# Side-chain changes in a minibinder against an archaeal 5'-deoxynucleotidase

The starting design was a helical minibinder of 84 residues, modelled with its first two helices against a largely helical surface of an archaeal 5'-deoxynucleotidase.

Target: MDLDAAMDRIKHLNRAGWVLAGHDAPESVAAHSWGMAVRCLQHCPEDLDLATVLSMALVHDLAEAVVGDITPHDGVDKAEKHAQERAAMASIAPQWLDLWDLYEAGDSPEAVFVKRMDSLDMAAQAVAYEAQGLIDGAPFVASAERRLAGTQWSTDS

Starting design: QSEEERIQEGLDVFWELQSNYLSALYAEADALDGGDDEAFDGKIDLIDLAIARLFLEMYRNPSMTPSDLRDESFRAARAILASQ

The predicted pose of the binder on its target:
Amino acid sequence: MDLDAAMDRIKHLNRAGWVLAGHDAPESVAAHSWGMAVRCLQHCPEDLDLATVLSMALVHDLAEAVVGDITPHDGVDKAEKHAQERAAMASIAPQWLDLWDLYEAGDSPEAVFVKRMDSLDMAAQAVAYEAQGLIDGAPFVASAERRLAGTQWSTDS
Amino acid sequence: QSEEERIQEGLDVFWELQSNYLSALYAEADALDGGDDEAFDGKIDLIDLAIARLFLEMYRNPSMTPSDLRDESFRAARAILASQ
Repeated sequence: MDLDAAMDRIKHLNRAGWVLAGHDAPESVAAHSWGMAVRCLQHCPEDLDLATVLSMALVHDLAEAVVGDITPHDGVDKAEKHAQERAAMASIAPQWLDLWDLYEAGDSPEAVFVKRMDSLDMAAQAVAYEAQGLIDGAPFVASAERRLAGTQWSTDS
Repeated sequence: QSEEERIQEGLDVFWELQSNYLSALYAEADALDGGDDEAFDGKIDLIDLAIARLFLEMYRNPSMTPSDLRDESFRAARAILASQ
């Protein structure tokens, strides 16, 4: 699958977590990536590389065009999920594979920040959907809380 | 005071706090981040998440008002900033 085809697919690919929660017409993977990128732009600390941060946000879920939005509910092992997504990224956009690897490793300050913004976007979206009576948002906020507790908000981390 | 109005007013408070609370927190925290935005920004996500949890509590508790959401959110933010 080339990049143009992958981009078209993620514009229409529903976020699986919302579908499983009972929302039958939720945001797409692309809409989530955009919302996350805006949060990154809004909150990026001055000592982080903004171009790297925004690039990570835009490409981080691009592999889902091939493998779909794999959730913990699917029962896929984390190492298997990573391998499937990496193979997809190598096919879609080999020029961004190093950037994607840096994001997935999660040990650079930029990747840590982007992963935290991903969790915030999910929590805010869960609030919006619950306010509309569409889902039970509590599991999504609890998941975001666990993710942030597992990563420190310091650039010294 | 309809339930729909309570929920919508609470959601307006939620979005206001997500957008503007940095300015409010400087006034509430009793602390100056003397140009180290990194240390202050390192608690923004914890505060935003605490506010999200408080909104869900308000949504599920008809006795909790949007004013209560605002007051509890500032209390939570102060506690997070003080905990360092």

Helix 1 laid I7, L11, F14 and W15 over a patch formed by target A124, V127 and A131. Helix 2 supplied further nonpolar contacts, bordered by salt bridges from D45 to target R116, R53 to target E145, and R60 to target E130 and D136.

All structures and binding outcomes were computed, not measured. Each step changed the template, the best binder so far, and only improvements were carried forward.

## 1. D45→E + R53→H

D45→E + R53→H was predicted to be strongly unfavorable. In helix 2, D45 had paired with target R116 and R53 with target E145, whereas the variant could not be placed reliably. A longer acid and a shorter, mostly neutral histidine may have disrupted both pairings.

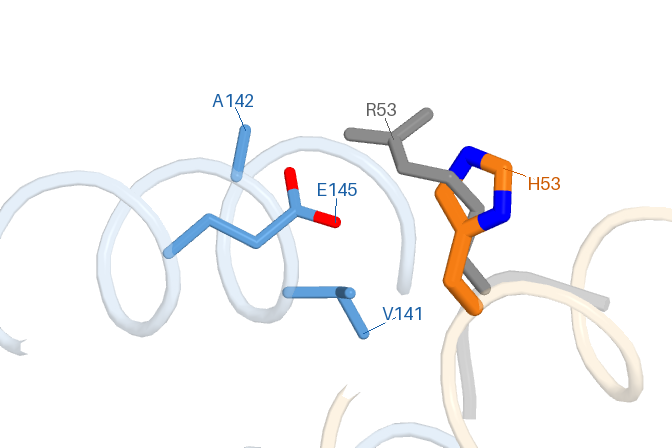
R53→H overlaid on the earlier pose, with the old side chain gray, the new one orange, and target V141, A142 and E145 blue. Throughout, dashed lines are the polar contacts of just the one model drawn; the text goes by what most predictions agree on, which may be fewer bonds.

## 2. F14→N + S19→F

F14→N + S19→F likely disfavored complex formation by a wide margin. In helix 1, F14 had covered target A124 and V127, while S19 grazed target Q42. No dependable binding geometry emerged, perhaps because asparagine suited the nonpolar patch poorly, although added bulk at position 19 could also have interfered.

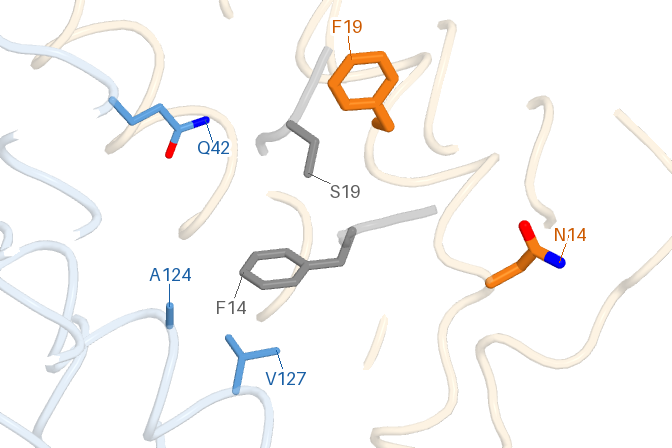
F14→N + S19→F overlaid on the earlier pose, beside target Q42, A124 and V127.

## 3. F14→L + K43→D

Adding F14→L + K43→D was expected to make binding much weaker, and the binder's placement became uncertain. Leucine, though hydrophobic, may not have replaced the ring against target A124 and V127. K43 in helix 2 had no persistent target contact, but its charge reversal could not be discounted.

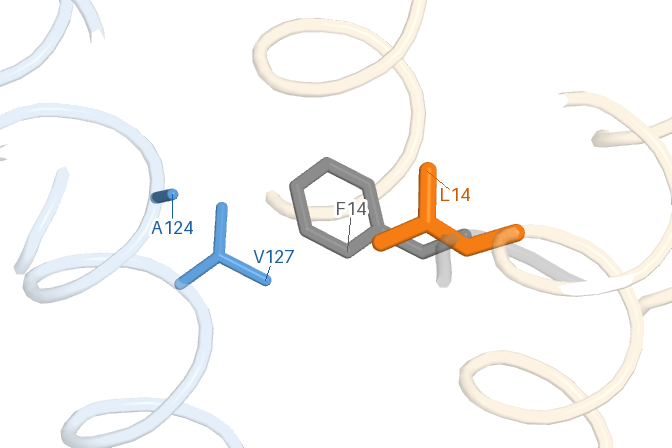
F14→L superimposed on the earlier pose, with target A124 and V127.

## 4. G42→R + Y59→K

With G42→R + Y59→K, the binder was predicted to bind far more strongly than the template, which it replaced. In helix 2, K59 traded tyrosine's hydrogen bond to the backbone of target E130 for a salt bridge with that residue, still resting against it and target A131. R42 reached target Q152, whereas glycine had only brushed target R116. Either the charge pairing or the added reach could explain the gain.

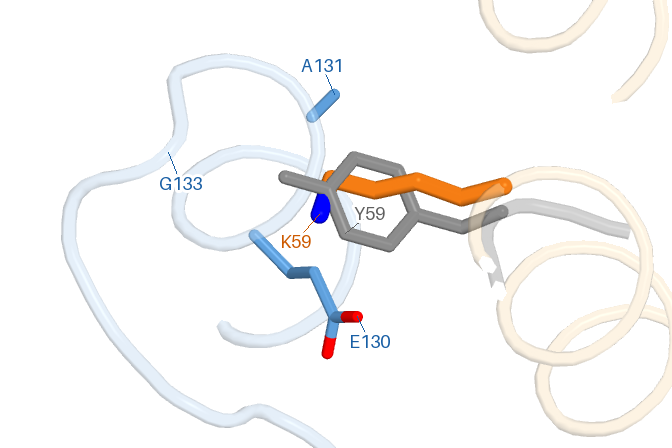
Y59→K beside target E130, A131 and G133.

## 5. N20→L + R75→D

N20→L + R75→D was computed to be highly unfavorable and gave no convincing complex. Neither N20 in helix 1 nor R75 in helix 3 had consistently touched the target, so the contacts did not explain the result.

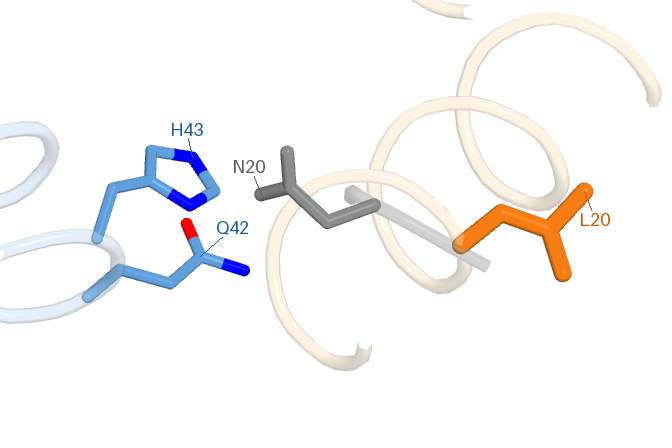
N20→L overlaid on the earlier pose, near target Q42 and H43.

## 6. Q18→F + K59→Y

Q18→F + K59→Y likely hindered complex formation severely, leaving no reliable placement. Tyrosine removed the charge paired with target E130, and phenylalanine enlarged a helix 1 residue that had skimmed target R39. Since the starting design had docked with Y59, the lost salt bridge was probably not the whole cause.

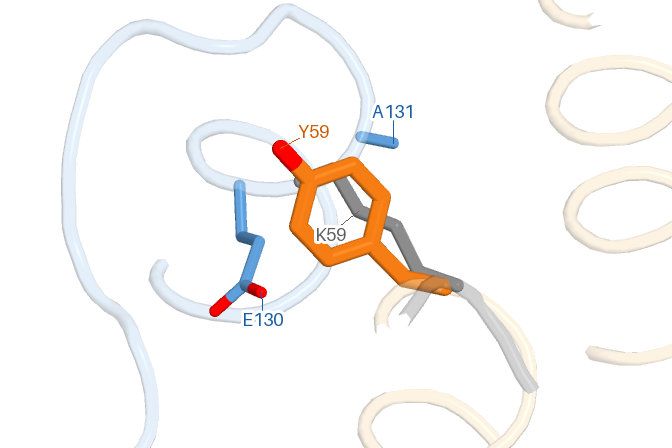
K59→Y superimposed on the earlier pose, with target E130 and A131.

## 7. W15→F + D45→W

Adding W15→F + D45→W left predicted binding about the same. F15 lost tryptophan's packing on target A124 and only grazed target A128. W45 gave up the salt bridge but lay against target F113, R116, M117, L120 and L148. Binder E38 now paired with target R116, and binder L46 met target L148, so gains may have balanced losses. Neither change was kept.

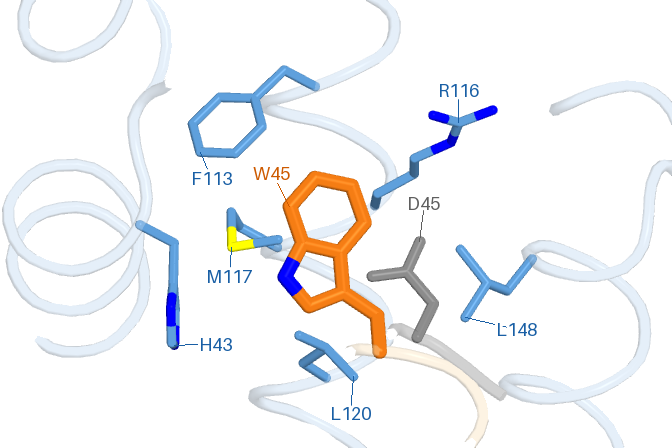
D45→W among target H43, F113, R116, M117, L120 and L148.

## 8. D41→F + L56→F

The D41→F + L56→F variant was predicted to bind much more strongly and became the template. In helix 2, position 41 moved from target R116 to P45, while F56 added target A126, V127 and G137 to leucine's contacts. Helix 1 also engaged: Q18 and S23 hydrogen-bonded to target R39 and Q42, respectively, and Y26 met target H43. The broader interface plausibly accounted for the gain.

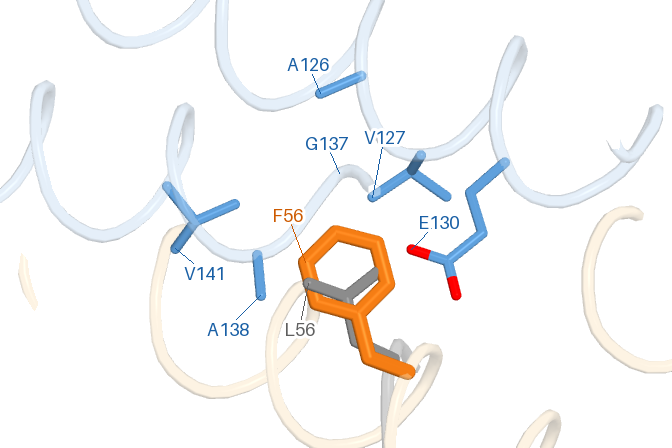
L56→F against target A126, V127, E130, G137, A138 and V141.

## 9. F41→Q + F56→L

F41→Q + F56→L was modelled as unfavorable. Q41 exchanged packing on target P45 for a hydrogen bond to target R116, and L56 covered less surface. Binder Q18, S23 and Y26 lost their new contacts, suggesting that the polar bond could not compensate for a narrower interface.

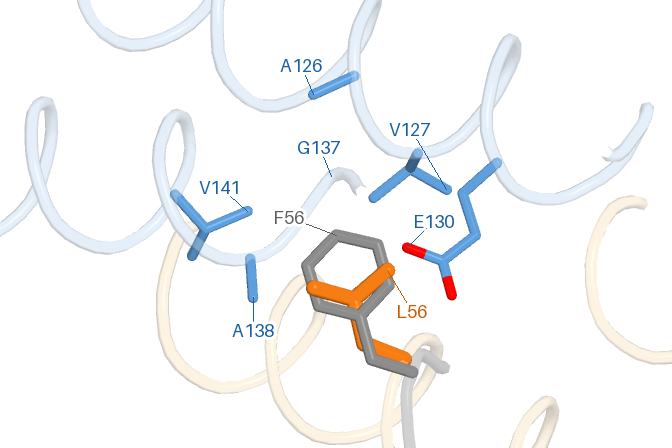
F56→L with target A126, V127, E130, G137, A138 and V141.

## 10. Y26→S + D30→H

Y26→S + D30→H likely disfavored complex formation. In helix 1, Y26 had rested on target H43 and M117, but serine scarcely reached the histidine. H30 kept target P45 but lost the packing and backbone hydrogen bond at target E46. These losses apparently outweighed any relief from removing an acid near target E46 and D47.

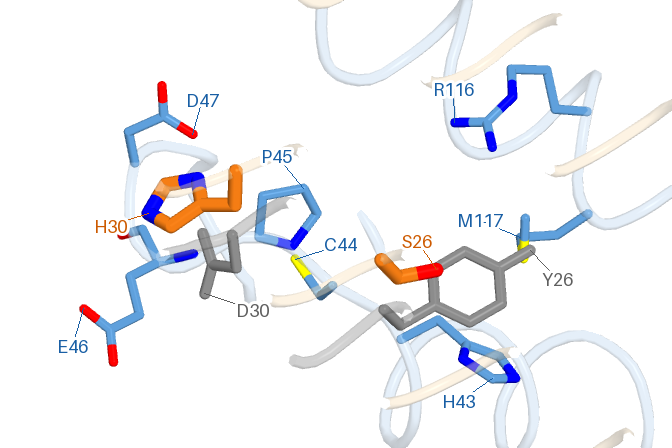
Y26→S + D30→H near target H43, P45, E46, D47 and M117.

## 11. E38→Y + F55→Q

Adding E38→Y + F55→Q was expected to weaken binding greatly, and no trustworthy arrangement was found. In helix 2, E38 had touched target W153, and F55 had covered target V127 and A131. A polar amide on that nonpolar patch was a plausible cause, though its effect was not isolated.

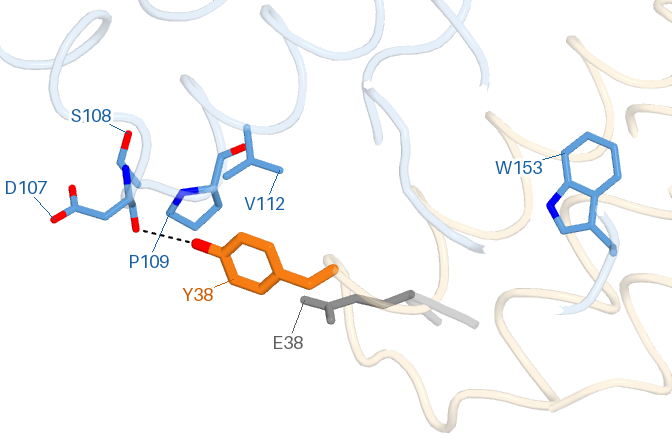
E38→Y near target P109, V112 and W153.

## 12. F14→L + D45→E

With F14→L + D45→E, predicted binding was far weaker than the template's, and the docking was unresolved. F14 had packed against target A124 and V127, and D45 had paired with target R116. Both changes had appeared in earlier unfavorable pairs, suggesting that shape and reach mattered even when chemical class was conserved.

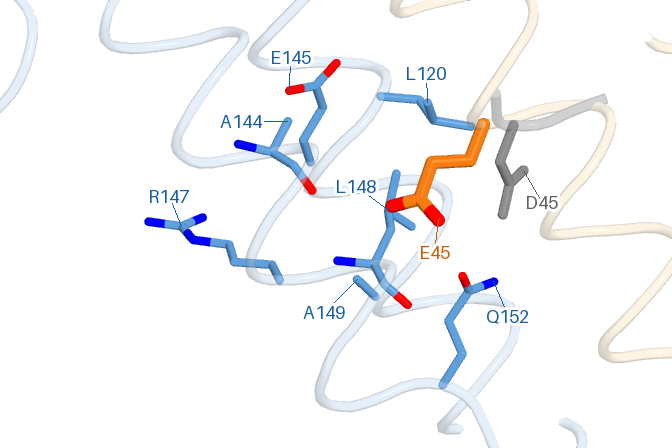
D45→E overlaid on the earlier pose, near target L120, R147, L148 and Q152.

## 13. F41→M + D48→P

F41→M + D48→P was predicted to be unfavorable. Methionine left target P45 and only brushed target R116. P48 retained aspartate's contact with target L120, but proline lacks a backbone hydrogen-bond donor and may have distorted helix 2. Binder Q18, D30 and F56 also lost contacts.

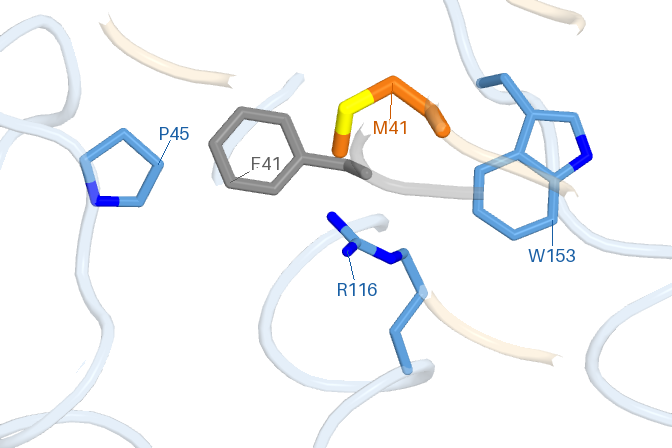
F41→M beside target P45, R116 and W153.

## 14. D37→K + F56→L

D37→K + F56→L likely favored complex formation, and both changes entered the template. D37 in helix 2 had lacked a steady partner, whereas lysine formed a salt bridge with target D47. Binder E38 gained hydrogen bonds to the backbone of target S154 and T155. L56 relinquished target A126 and V127, and binder L49 lost target V141. Set against step 9, this suggested that the value of leucine at position 56 depended on the accompanying change.

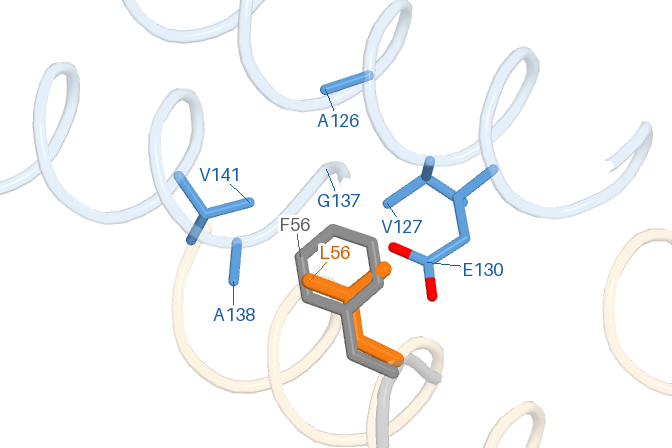
F56→L beside target A126, V127, E130, G137, A138 and V141.

## 15. Q18→L + S23→T

Adding Q18→L + S23→T made essentially no difference to predicted binding, and the template stood. T23 preserved the hydrogen bond to target Q42, as a hydroxyl side chain could. L18 lost the bond to target R39, possibly offset by a new one from binder R42 to target T155.

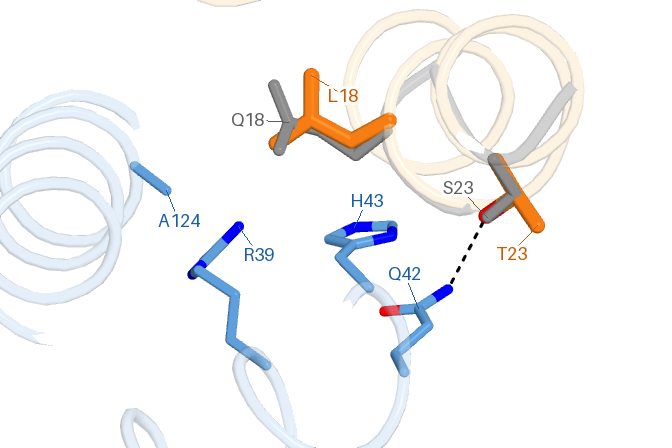
Q18→L + S23→T with target R39, Q42, H43 and A124.

## 16. Y26→T + K37→H

The Y26→T + K37→H variant was computed to bind far more weakly than the template. Threonine no longer reached target H43, and histidine made only a glancing contact with target D47 in place of the salt bridge. Binder Q18, S23 and D30 also lost contacts, consistent with this side of the interface loosening.

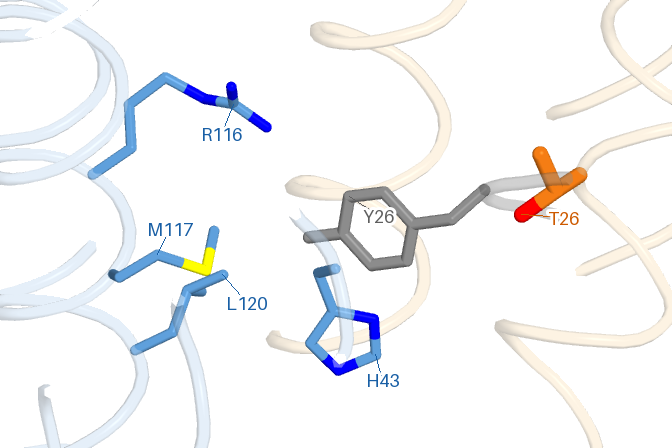
Y26→T near target H43, R116, M117 and L120.

## 17. Y26→Q + D45→L

Y26→Q + D45→L was modelled as strongly unfavorable. Q26 hydrogen-bonded to target H43, and L45 traded its salt bridge for packing on target R116 and L120. As in step 7, binder E38 took over the charge pairing, so the missing aspartate alone seemed an insufficient explanation. Lost helix 1 contacts at W15, Q18 and S23 may have contributed.

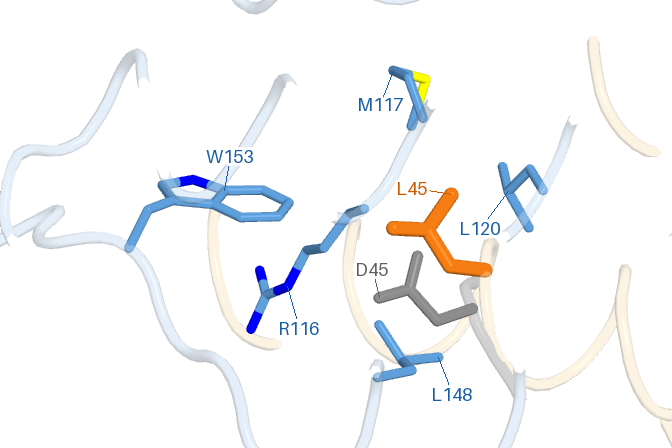
D45→L among target R116, M117, L120, L148 and W153.

## 18. Q18→L + D30→N

Q18→L + D30→N likely left complex formation unaffected and was not retained. L18 again lost the hydrogen bond to target R39. N30 gave up target P45 but kept the backbone bond to target E46 without a repelling charge, so these effects may have cancelled.

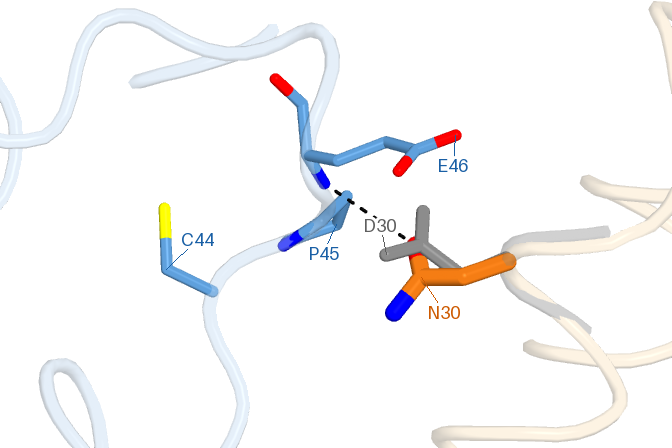
D30→N beside target C44, P45 and E46.

## The final design and what the target favored

The best design came from step 14 and was predicted to bind far better than the start, with a confidently modelled interface. It carried D37→K + D41→F + G42→R + Y59→K, position 56 having returned to leucine.

Final design: QSEEERIQEGLDVFWELQSNYLSALYAEADALDGGDKEAFFRKIDLIDLAIARLFLEMKRNPSMTPSDLRDESFRAARAILASQ

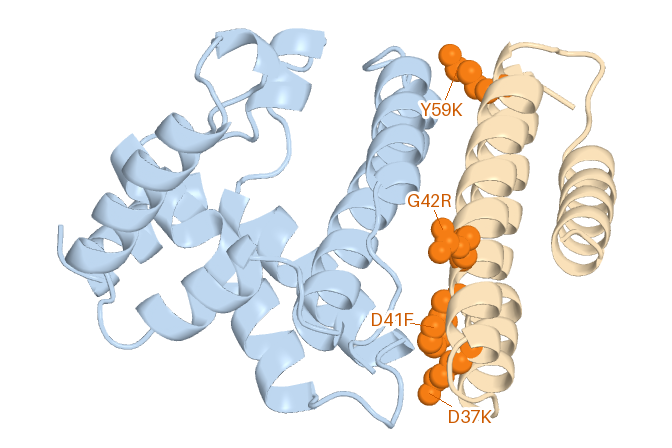
The final complex, with the target pale blue, the binder pale orange, and side chains differing from the start as orange spheres.

The predictions favored a nonpolar center, with binder F14 and F55 over target A124, V127 and A131, L49 against target L120 and L148, and leucine or phenylalanine at binder position 56. Complementary charges surrounded it: binder K37 met target D47, D45 met target R116, R53 met target E145, and K59 and R60 met target E130. Aromatic residues at binder positions 26 and 41 extended the interface to target H43 and P45.

Binder positions 18, 23 and 30 tolerated leucine, threonine and asparagine, respectively, and position 45 accepted tryptophan alongside W15→F. The predictions argued against removing the rings at 14, 26, 41 or 55, replacing salt-bridging bases with histidine, or putting proline in helix 2. Because all changes came in pairs, each single-position preference remained an inference.